Nanobody design against the ribonuclease P protein component

The target was the ribonuclease P protein component from a Chitinophagales bacterium.

Target sequence: MLKTNNQMEASDLHRSTFSKAERLSSKKIIASLFEAGQSFLIAPLRVIHQRTVSNSTCPVQVAITVSKKKFPKAVDRNRIKRLIREAYRINKHELYKHLTGNNISIAVIIIYTSHSITTFNAMENKIKLVLMRLMQEYDVVA

Starting nanobody, numbered sequentially along the chain: EVQLVESGGGLVQAGGSLRLSCVASGITVRTAMIAWYRQPPGNERDWVATITRRWTDYADSVKGRFTVSRDNAKNTLYLQMNSLEPEDTATYYCWDVNRHIWGQGTLVTVSS

Folding the sequences together gives this model.
């Protein structure tokens, strides 16, 4: 696996991305999450998570879901997903540092549970709480 | 029953300091995830800071001026506010993030 060769020029100011390696797409892992994963609610977000075995350079694989029942229009669902991805993308680094430092990999599903669409600022604040809660859930200090 | 009670608000001159308290009952602050929010007059509640067992985070507008801490023996959280500005005028609330329980709030007025 190739590490980036763009040394200090590649300070990751432009690396607030949501790459394919970060996307949870495995049907088996998703099914396992719904069957045996741990769950918490920080409204409007419900989070299901589980430790995984991963050889990926990324310590987290994330799926985002928005109910077709609550949001029948795809444009609304895609707007909500984009808000969550953007908030996640710019705030994920402390979680990744924590998990990598402890040699932990996790899979996460983020479920939007509100009937209304929120602002980016409100979403970002809730995503920051979710990320901090995940660090607490996978804290190796007893 | 879980309860959070804020205190320590008051009138203070710009540049001054205040320490707010959030006394908890029915939960243990050592492991709780508690956030401080503030509501400026006529505005919505804005996030200020969060404290968990091992981590803290602050809104950009208060970084370097505000510090959260806790006293586990008194089951109390503190918000130390230094270098206060008139824009910090608000009712300050503590909030149990996971249980969705708010305190009643304490008013801080910063005069210019």
């Amino acid at each position: 696996m190739l590490k980036t060769n763009n040394q200090m020029e590649a300070s990751d100011l432009h690396r607030s991305t949501f790459s394919k390696a970060e996307r949870l797409s495995s049907k088996k892992i998703i099914a396992s999450l719904f069957e045996a994963g741990q769950s918490f609610l920080i409204a409007p977000l419900r989070v299901i998570h589980q430790r995984t075995v991963s050889n990926s350079t990324c310590p987290v694989q994330v799926a985002i879901t928005v109910s077709k029942k609550k949001f029948p229009k795809a444009v609304d669902r895609n707007r909500i997903k984009r808000l969550i991805r953007e908030a996640y993308r710019i705030n994920k680094h402390e979680l990744y540092k924590h998990l990598t430092g402890n040699n932990i990999s996790i899979a996460v599903i983020i479920i939007y549970t509100s009937h209304s669409i929120t602002t980016f600022n409100a979403m970002e604040n809730k995503i920051k709480l979710v990320l901090m809660r995940l660090m607490q859930e996978y804290d190796v200090v007893a | 029953e879980v309860q959070l009670v804020e205190s320590g608000g008051g009138l203070v001159q710009a540049g001054g300091s205040l320490r707010l308290s959030c006394v908890a009952s029915g939960i243990t602050v050592r492991t709780a995830m508690i956030a401080w929010y503030r509501q400026p007059p006529g505005n919505e509640r804005d996030w200020v800071a969060t404290i968990t067992r091992r981590w803290t985070d602050y809104a950009d507008s208060v970084k370097g001026r505000f510090t959260v801490s806790r006293d586990n023996a008194k089951n109390t959280l503190y918000l130390q506010m230094n270098s206060l500005e008139p824009e910090d005028t608000a009712t300050y609330y503590c909030w149990d993030v996971n249980r969705h329980i708010w305190g009643q709030g304490t008013l801080v007025t910063v005069s210019s």

All structures and effects on binding described here were computed predictions, and none was measured.

Step 1 scored W55Y in CDR2, and the predicted verdict was a gain. The binder's Trp55 had rested against the target's His98, Met132, Met135, Gln136 and Asp139. The smaller Tyr55 kept only His98 and Met135, but added a hydrogen bond to His98. Nearby, the binder's Arg53 came into contact with the target's Val141, while the binder's Asp57 gave up a salt bridge to the target's Lys128 and settled against Met132. A well-placed polar bond on an aromatic ring may have been worth more than tryptophan's broader coverage. W55Y was carried into the baseline.

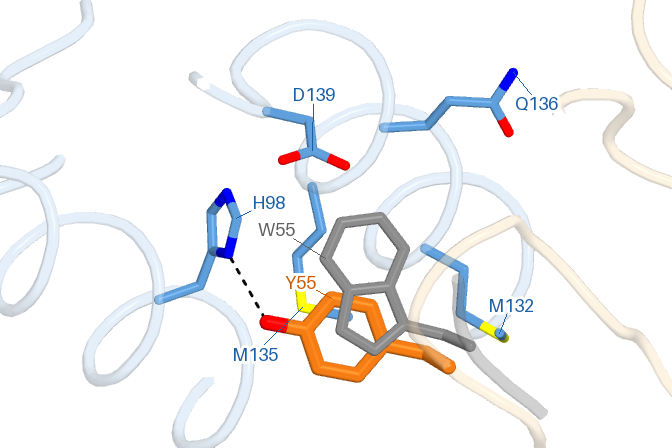
W55Y beside the target's His98, Met132, Met135, Gln136 and Asp139, with the old side chain in gray, the new one in orange and target residues in blue. These views use one predicted model apiece and draw its polar contacts as dashes; a bond that most other predictions lack is treated as absent in the text.

With M33Q in CDR1, step 2, the binder was predicted to bind the target far less readily. Its Met33 had lain against Leu129, Met132 and Arg133 on a target helix, and with glutamine there the complex could not be modelled reliably. Glutamine is about as long as methionine but ends in a polar amide, which probably suited this largely hydrophobic patch poorly. Met33 was kept.

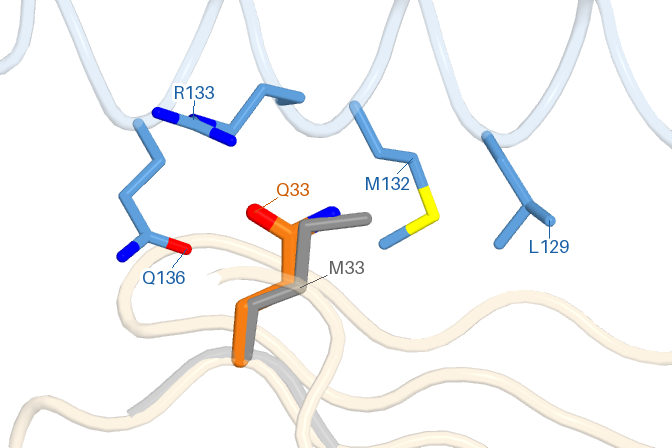
M33Q laid onto the earlier design's pose, with the target's Leu129, Met132, Arg133 and Gln136.

Y55V, the CDR2 mutation of step 3, was expected to weaken binding greatly. The binder's Tyr55 had supplied a hydrogen bond to the target's His98 and a ring against both His98 and Met135. The valine variant had no dependable placement on the target. A short, branched side chain with no polar group could presumably neither span that distance nor replace the bond. The baseline stood.

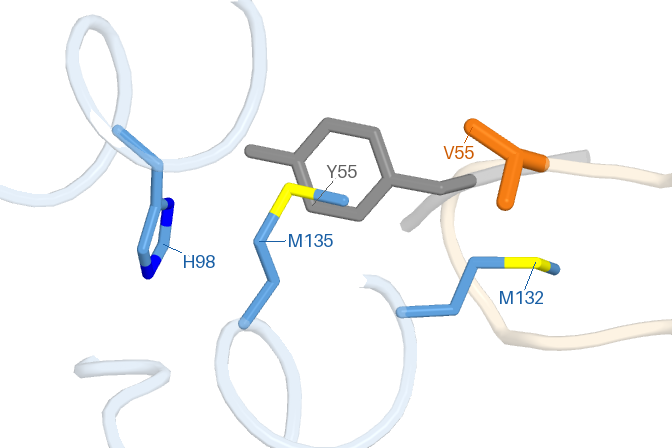
Y55V with the target's His98, Met132 and Met135.

In step 4, Y55F was expected to leave the complex much weaker. Phenylalanine kept the ring of the binder's Tyr55 and removed only the hydroxyl, yet no convincing binding mode emerged. This pointed to the importance of the hydrogen bond to the target's His98. The starting tryptophan had formed a complex without that bond, perhaps because its larger ring compensated by touching more of the target. Tyr55 stayed.

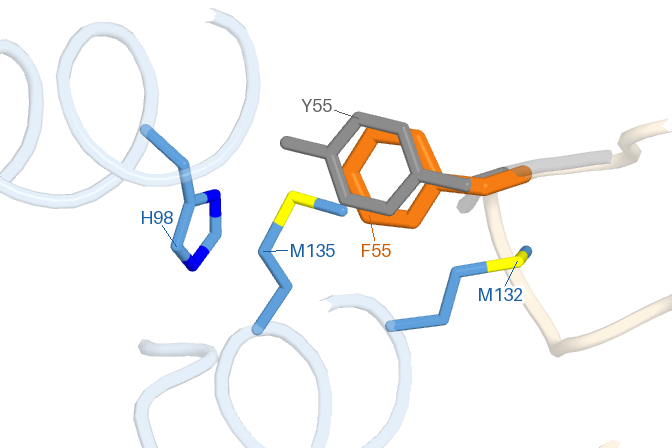
Y55F with the target's His98, Met132 and Met135.

With D57P in CDR2, step 5, predicted affinity fell sharply. The binder's Asp57 had been leaning on the target's Met132, and the proline variant's position on the target was uncertain. That modest contact hardly explained so large a change. Proline restricts the backbone and lacks an amide hydrogen, so it may have distorted this end of CDR2; it also removed a negative charge near the target's Lys128. The mutation was dropped.

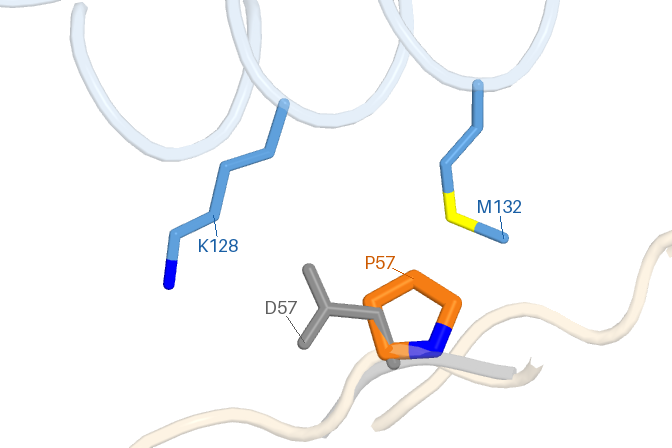
D57P laid onto the earlier design's pose, with the target's Lys128 and Met132.

Step 6 scored T56M in CDR2, and the predicted verdict was neutral. The binder's Thr56 had only grazed the target's Met132, and methionine did no more. The longer, more hydrophobic side chain apparently found nothing further to rest against, even though it sat between two interface residues. The baseline kept its threonine.

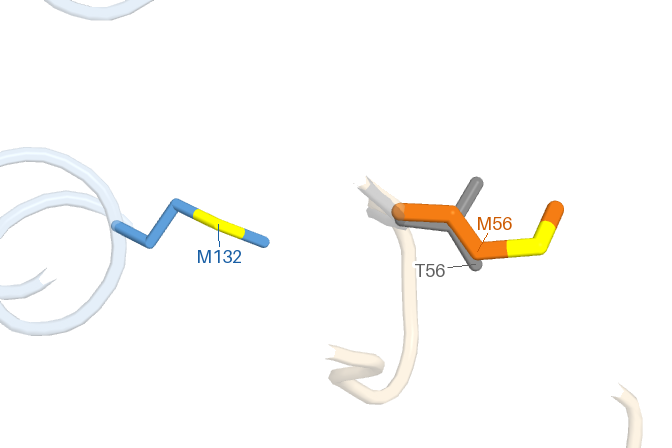
T56M with the target's Met132.

After R54L in CDR2, step 7, the binder was predicted to bind less readily. Its Arg54 had lain against Asp139, in a loop of the target, and formed a salt bridge with it. Leu54 merely brushed the target's His98 and Asp139. The likely cost was the lost charge pair, since a shorter, nonpolar side chain has little to offer a carboxylate. Arg54 was retained.

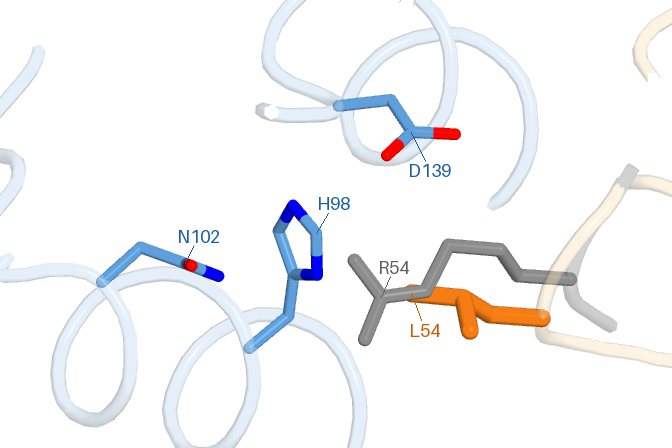
R54L with the target's His98, Asn102 and Asp139.

N98F, the CDR3 mutation of step 8, was expected to improve binding. The binder's Asn98 had touched the target's Arg133 and hydrogen-bonded to it. Phe98 gave up the bond but spread across Arg133, Gln136 and Glu137, while the binder's neighboring Val97 lost contact with the target's Ile42. Long polar side chains have nonpolar stretches that a ring can lie on, and an aromatic face can also interact favorably with arginine. The wider contact probably outweighed both losses. N98F joined W55Y in the baseline.

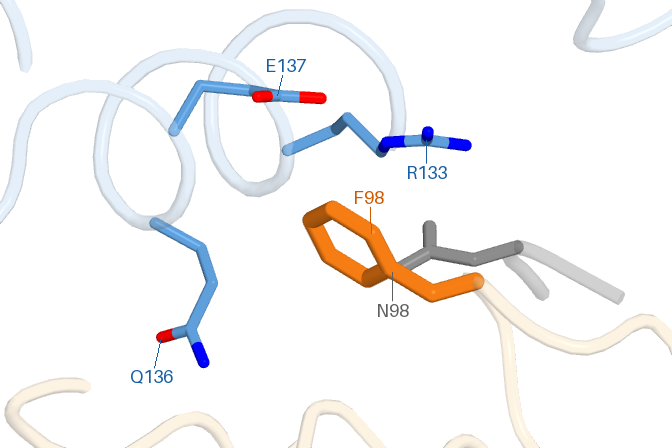
N98F with the target's Arg133, Gln136 and Glu137.

In step 9, T52Y in CDR2 was expected to weaken the complex severely. The binder's Thr52 had made only glancing contact with the target's Met132 and Gln136, and the tyrosine variant yielded no trustworthy arrangement of the two proteins. Light contact need not mean spare room, and the ring was probably too bulky for the space between CDR2 and the target helix. The baseline was unchanged.

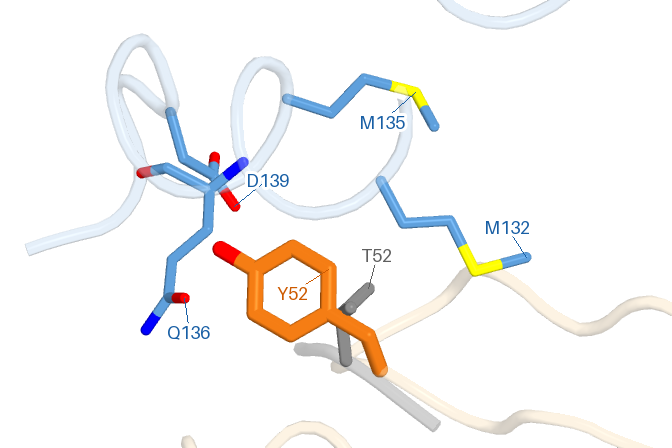
T52Y with the target's Met132, Met135, Gln136 and Asp139.

With T50F in CDR2, step 10, predicted affinity dropped steeply. The binder's Thr50 had sat against the target's Leu129 and Met132, and with phenylalanine the bound position could not be established. Those hydrophobic partners might seem to suit a ring, but threonine already reached them, so the extra volume may have pushed the surfaces apart. Thr50 remained.

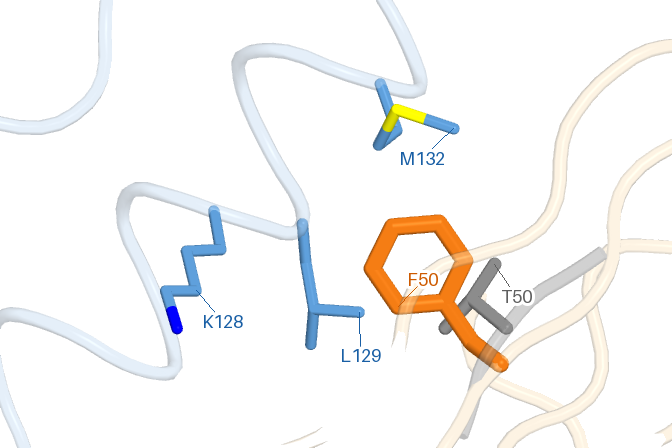
T50F with the target's Lys128, Leu129 and Met132.

Step 11 scored Y55R in CDR2, and the predicted verdict was a large loss. Arg55 still touched the target's Met135, but lost both the hydrogen bond and the close contact that tyrosine had made with the target's His98. A new contact between the binder's framework Trp47 and the target's Leu129 did not make up for this. Length and hydrogen-bond donors were apparently not enough without a rigid ring to engage the histidine. Tyr55 was kept.

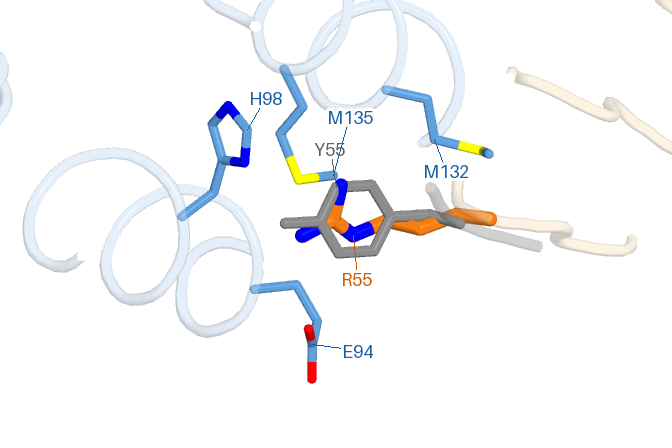
Y55R with the target's Glu94, His98, Met132 and Met135.

Given T31D in CDR1, step 12, the binder was predicted to bind less readily. Its Thr31 had hydrogen-bonded through the backbone to the target's Gln136, and Asp31 preserved that bond. The differences lay elsewhere: the binder's Met33 lost the target's Gln136, its Phe98 lost Glu137, and its Trp47 gained Leu129. The contacts at position 31 did not explain the result, though the new charge may have shifted the fit slightly. The mutation was not carried forward.

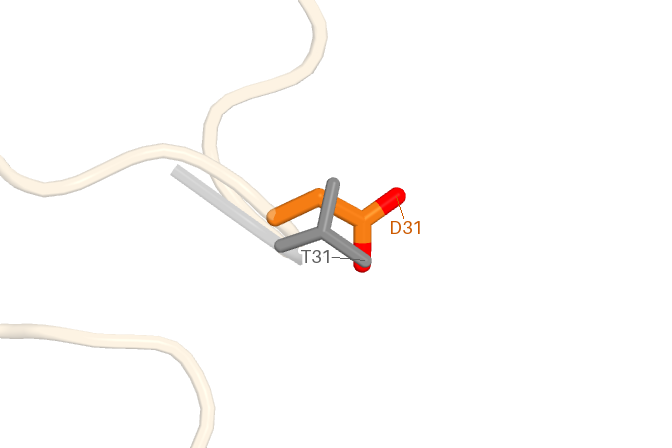
T31D, with no target residue close enough to be drawn.

R53T, the CDR2 mutation of step 13, was expected to weaken binding greatly. The binder's Arg53 had formed a salt bridge with the target's Asp139, and the threonine variant could not be placed with any certainty. Threonine is short and uncharged, so it could not supply that pairing. Arg54 was still present but seemingly could not stand in for its neighbor. The baseline kept both arginines.

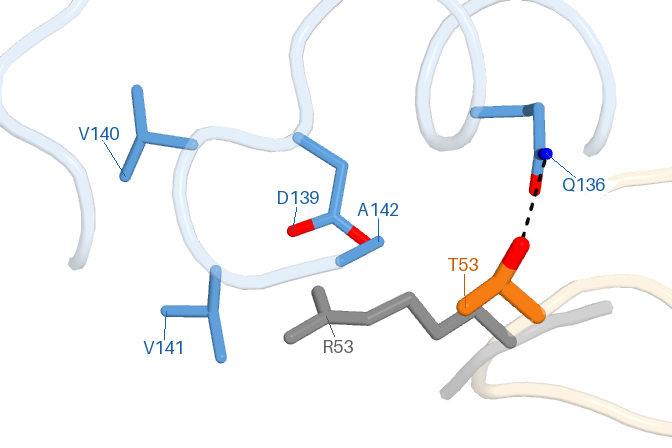
R53T with the target's Gln136, Asp139, Val140, Val141 and Ala142.

In step 14, M33I in CDR1 was expected to make the complex far weaker. In this baseline the binder's Met33 touched the target's Leu129, Met132, Arg133 and Gln136, whereas isoleucine gave no reliable model of the interface. Isoleucine is hydrophobic too, but it is shorter and branches next to the backbone. Taken with the glutamine result, this suggested that the site needed both the nonpolar character and the slender, flexible shape of methionine. Met33 stayed.

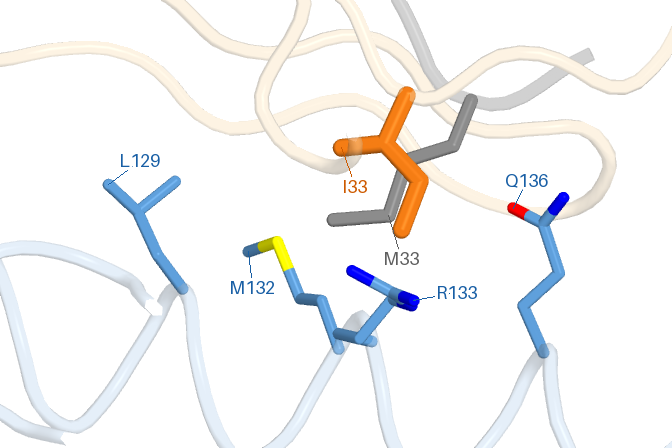
M33I with the target's Leu129, Met132, Arg133 and Gln136.

With T52N in CDR2, step 15, predicted affinity increased. Where the binder's Thr52 had only skimmed the target's Met132 and Gln136, Asn52 rested against Met132 and hydrogen-bonded to its backbone. The binder's Trp47 also gained the target's Leu129, and its Met33 lost Gln136. The Trp47 contact had appeared in two variants predicted to be weaker, so the new bond was the likelier cause. Asparagine seemed to reach a little farther than threonine without the bulk of tyrosine. T52N entered the baseline.

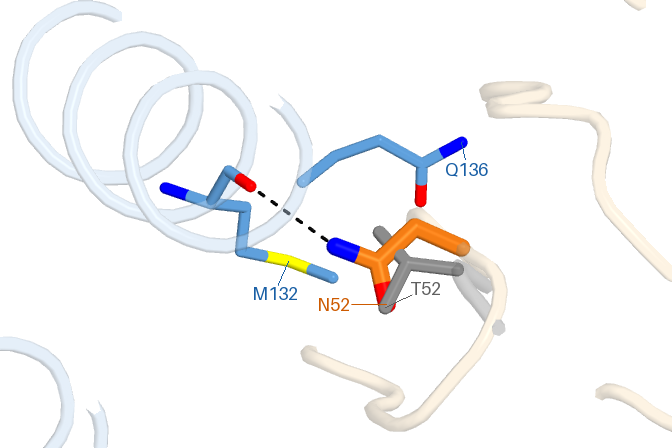
T52N with the target's Met132 and Gln136.

The best design overall carried T52N/W55Y/N98F. It was predicted to bind far better than the starting nanobody, and its interface was modelled with confidence.

Final sequence: EVQLVESGGGLVQAGGSLRLSCVASGITVRTAMIAWYRQPPGNERDWVATINRRYTDYADSVKGRFTVSRDNAKNTLYLQMNSLEPEDTATYYCWDVFRHIWGQGTLVTVSS

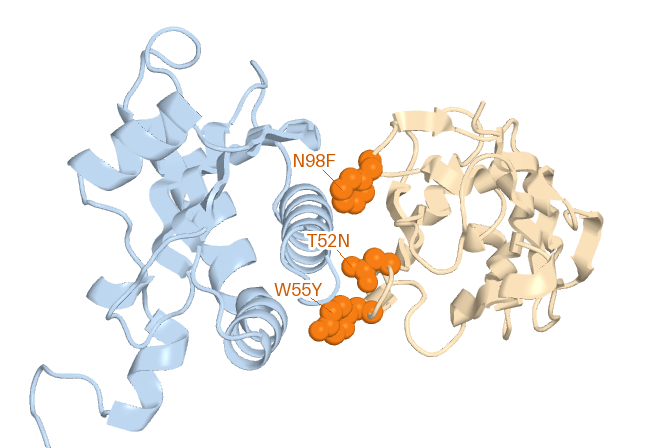
The whole final complex, with the target in pale blue, the binder in pale orange and the side chains that differ from the start as orange spheres.

The predictions favored a binder that covered the target's helical face around Leu129, Met132 and Arg133 with closely fitted side chains. On the binder, that meant a flexible, nonpolar methionine at 33, a small threonine at 50 and a compact asparagine at 52 bonded to the backbone of the target's Met132. Aromatic rings were favored on either side: a tyrosine at 55, whose hydroxyl could reach the target's His98, and a phenylalanine at 98 lying over the target's Arg133, Gln136 and Glu137. The target's Asp139 was best met by arginines at both 53 and 54.

The predictions disfavored large rings at binder positions 50 and 52, glutamine or isoleucine at 33, valine, phenylalanine or arginine at 55, proline at 57, aspartate at 31 and uncharged replacements for either arginine, while methionine at 56 made little difference. The framework also took part, although no step tested it: the binder's Trp47 lay against the target's Asn125, Lys128 and Leu129, and its Asp60 formed a salt bridge with Lys128. Like charges remained close between the binder's Asp60 and the target's Glu124, and between the binder's Lys63 and the target's Lys128. The best-supported recipe was a snug nonpolar center, hydrogen bonds to the target's His98 and the Met132 backbone, an aromatic ring over its Arg133, and positive charge facing its Asp139.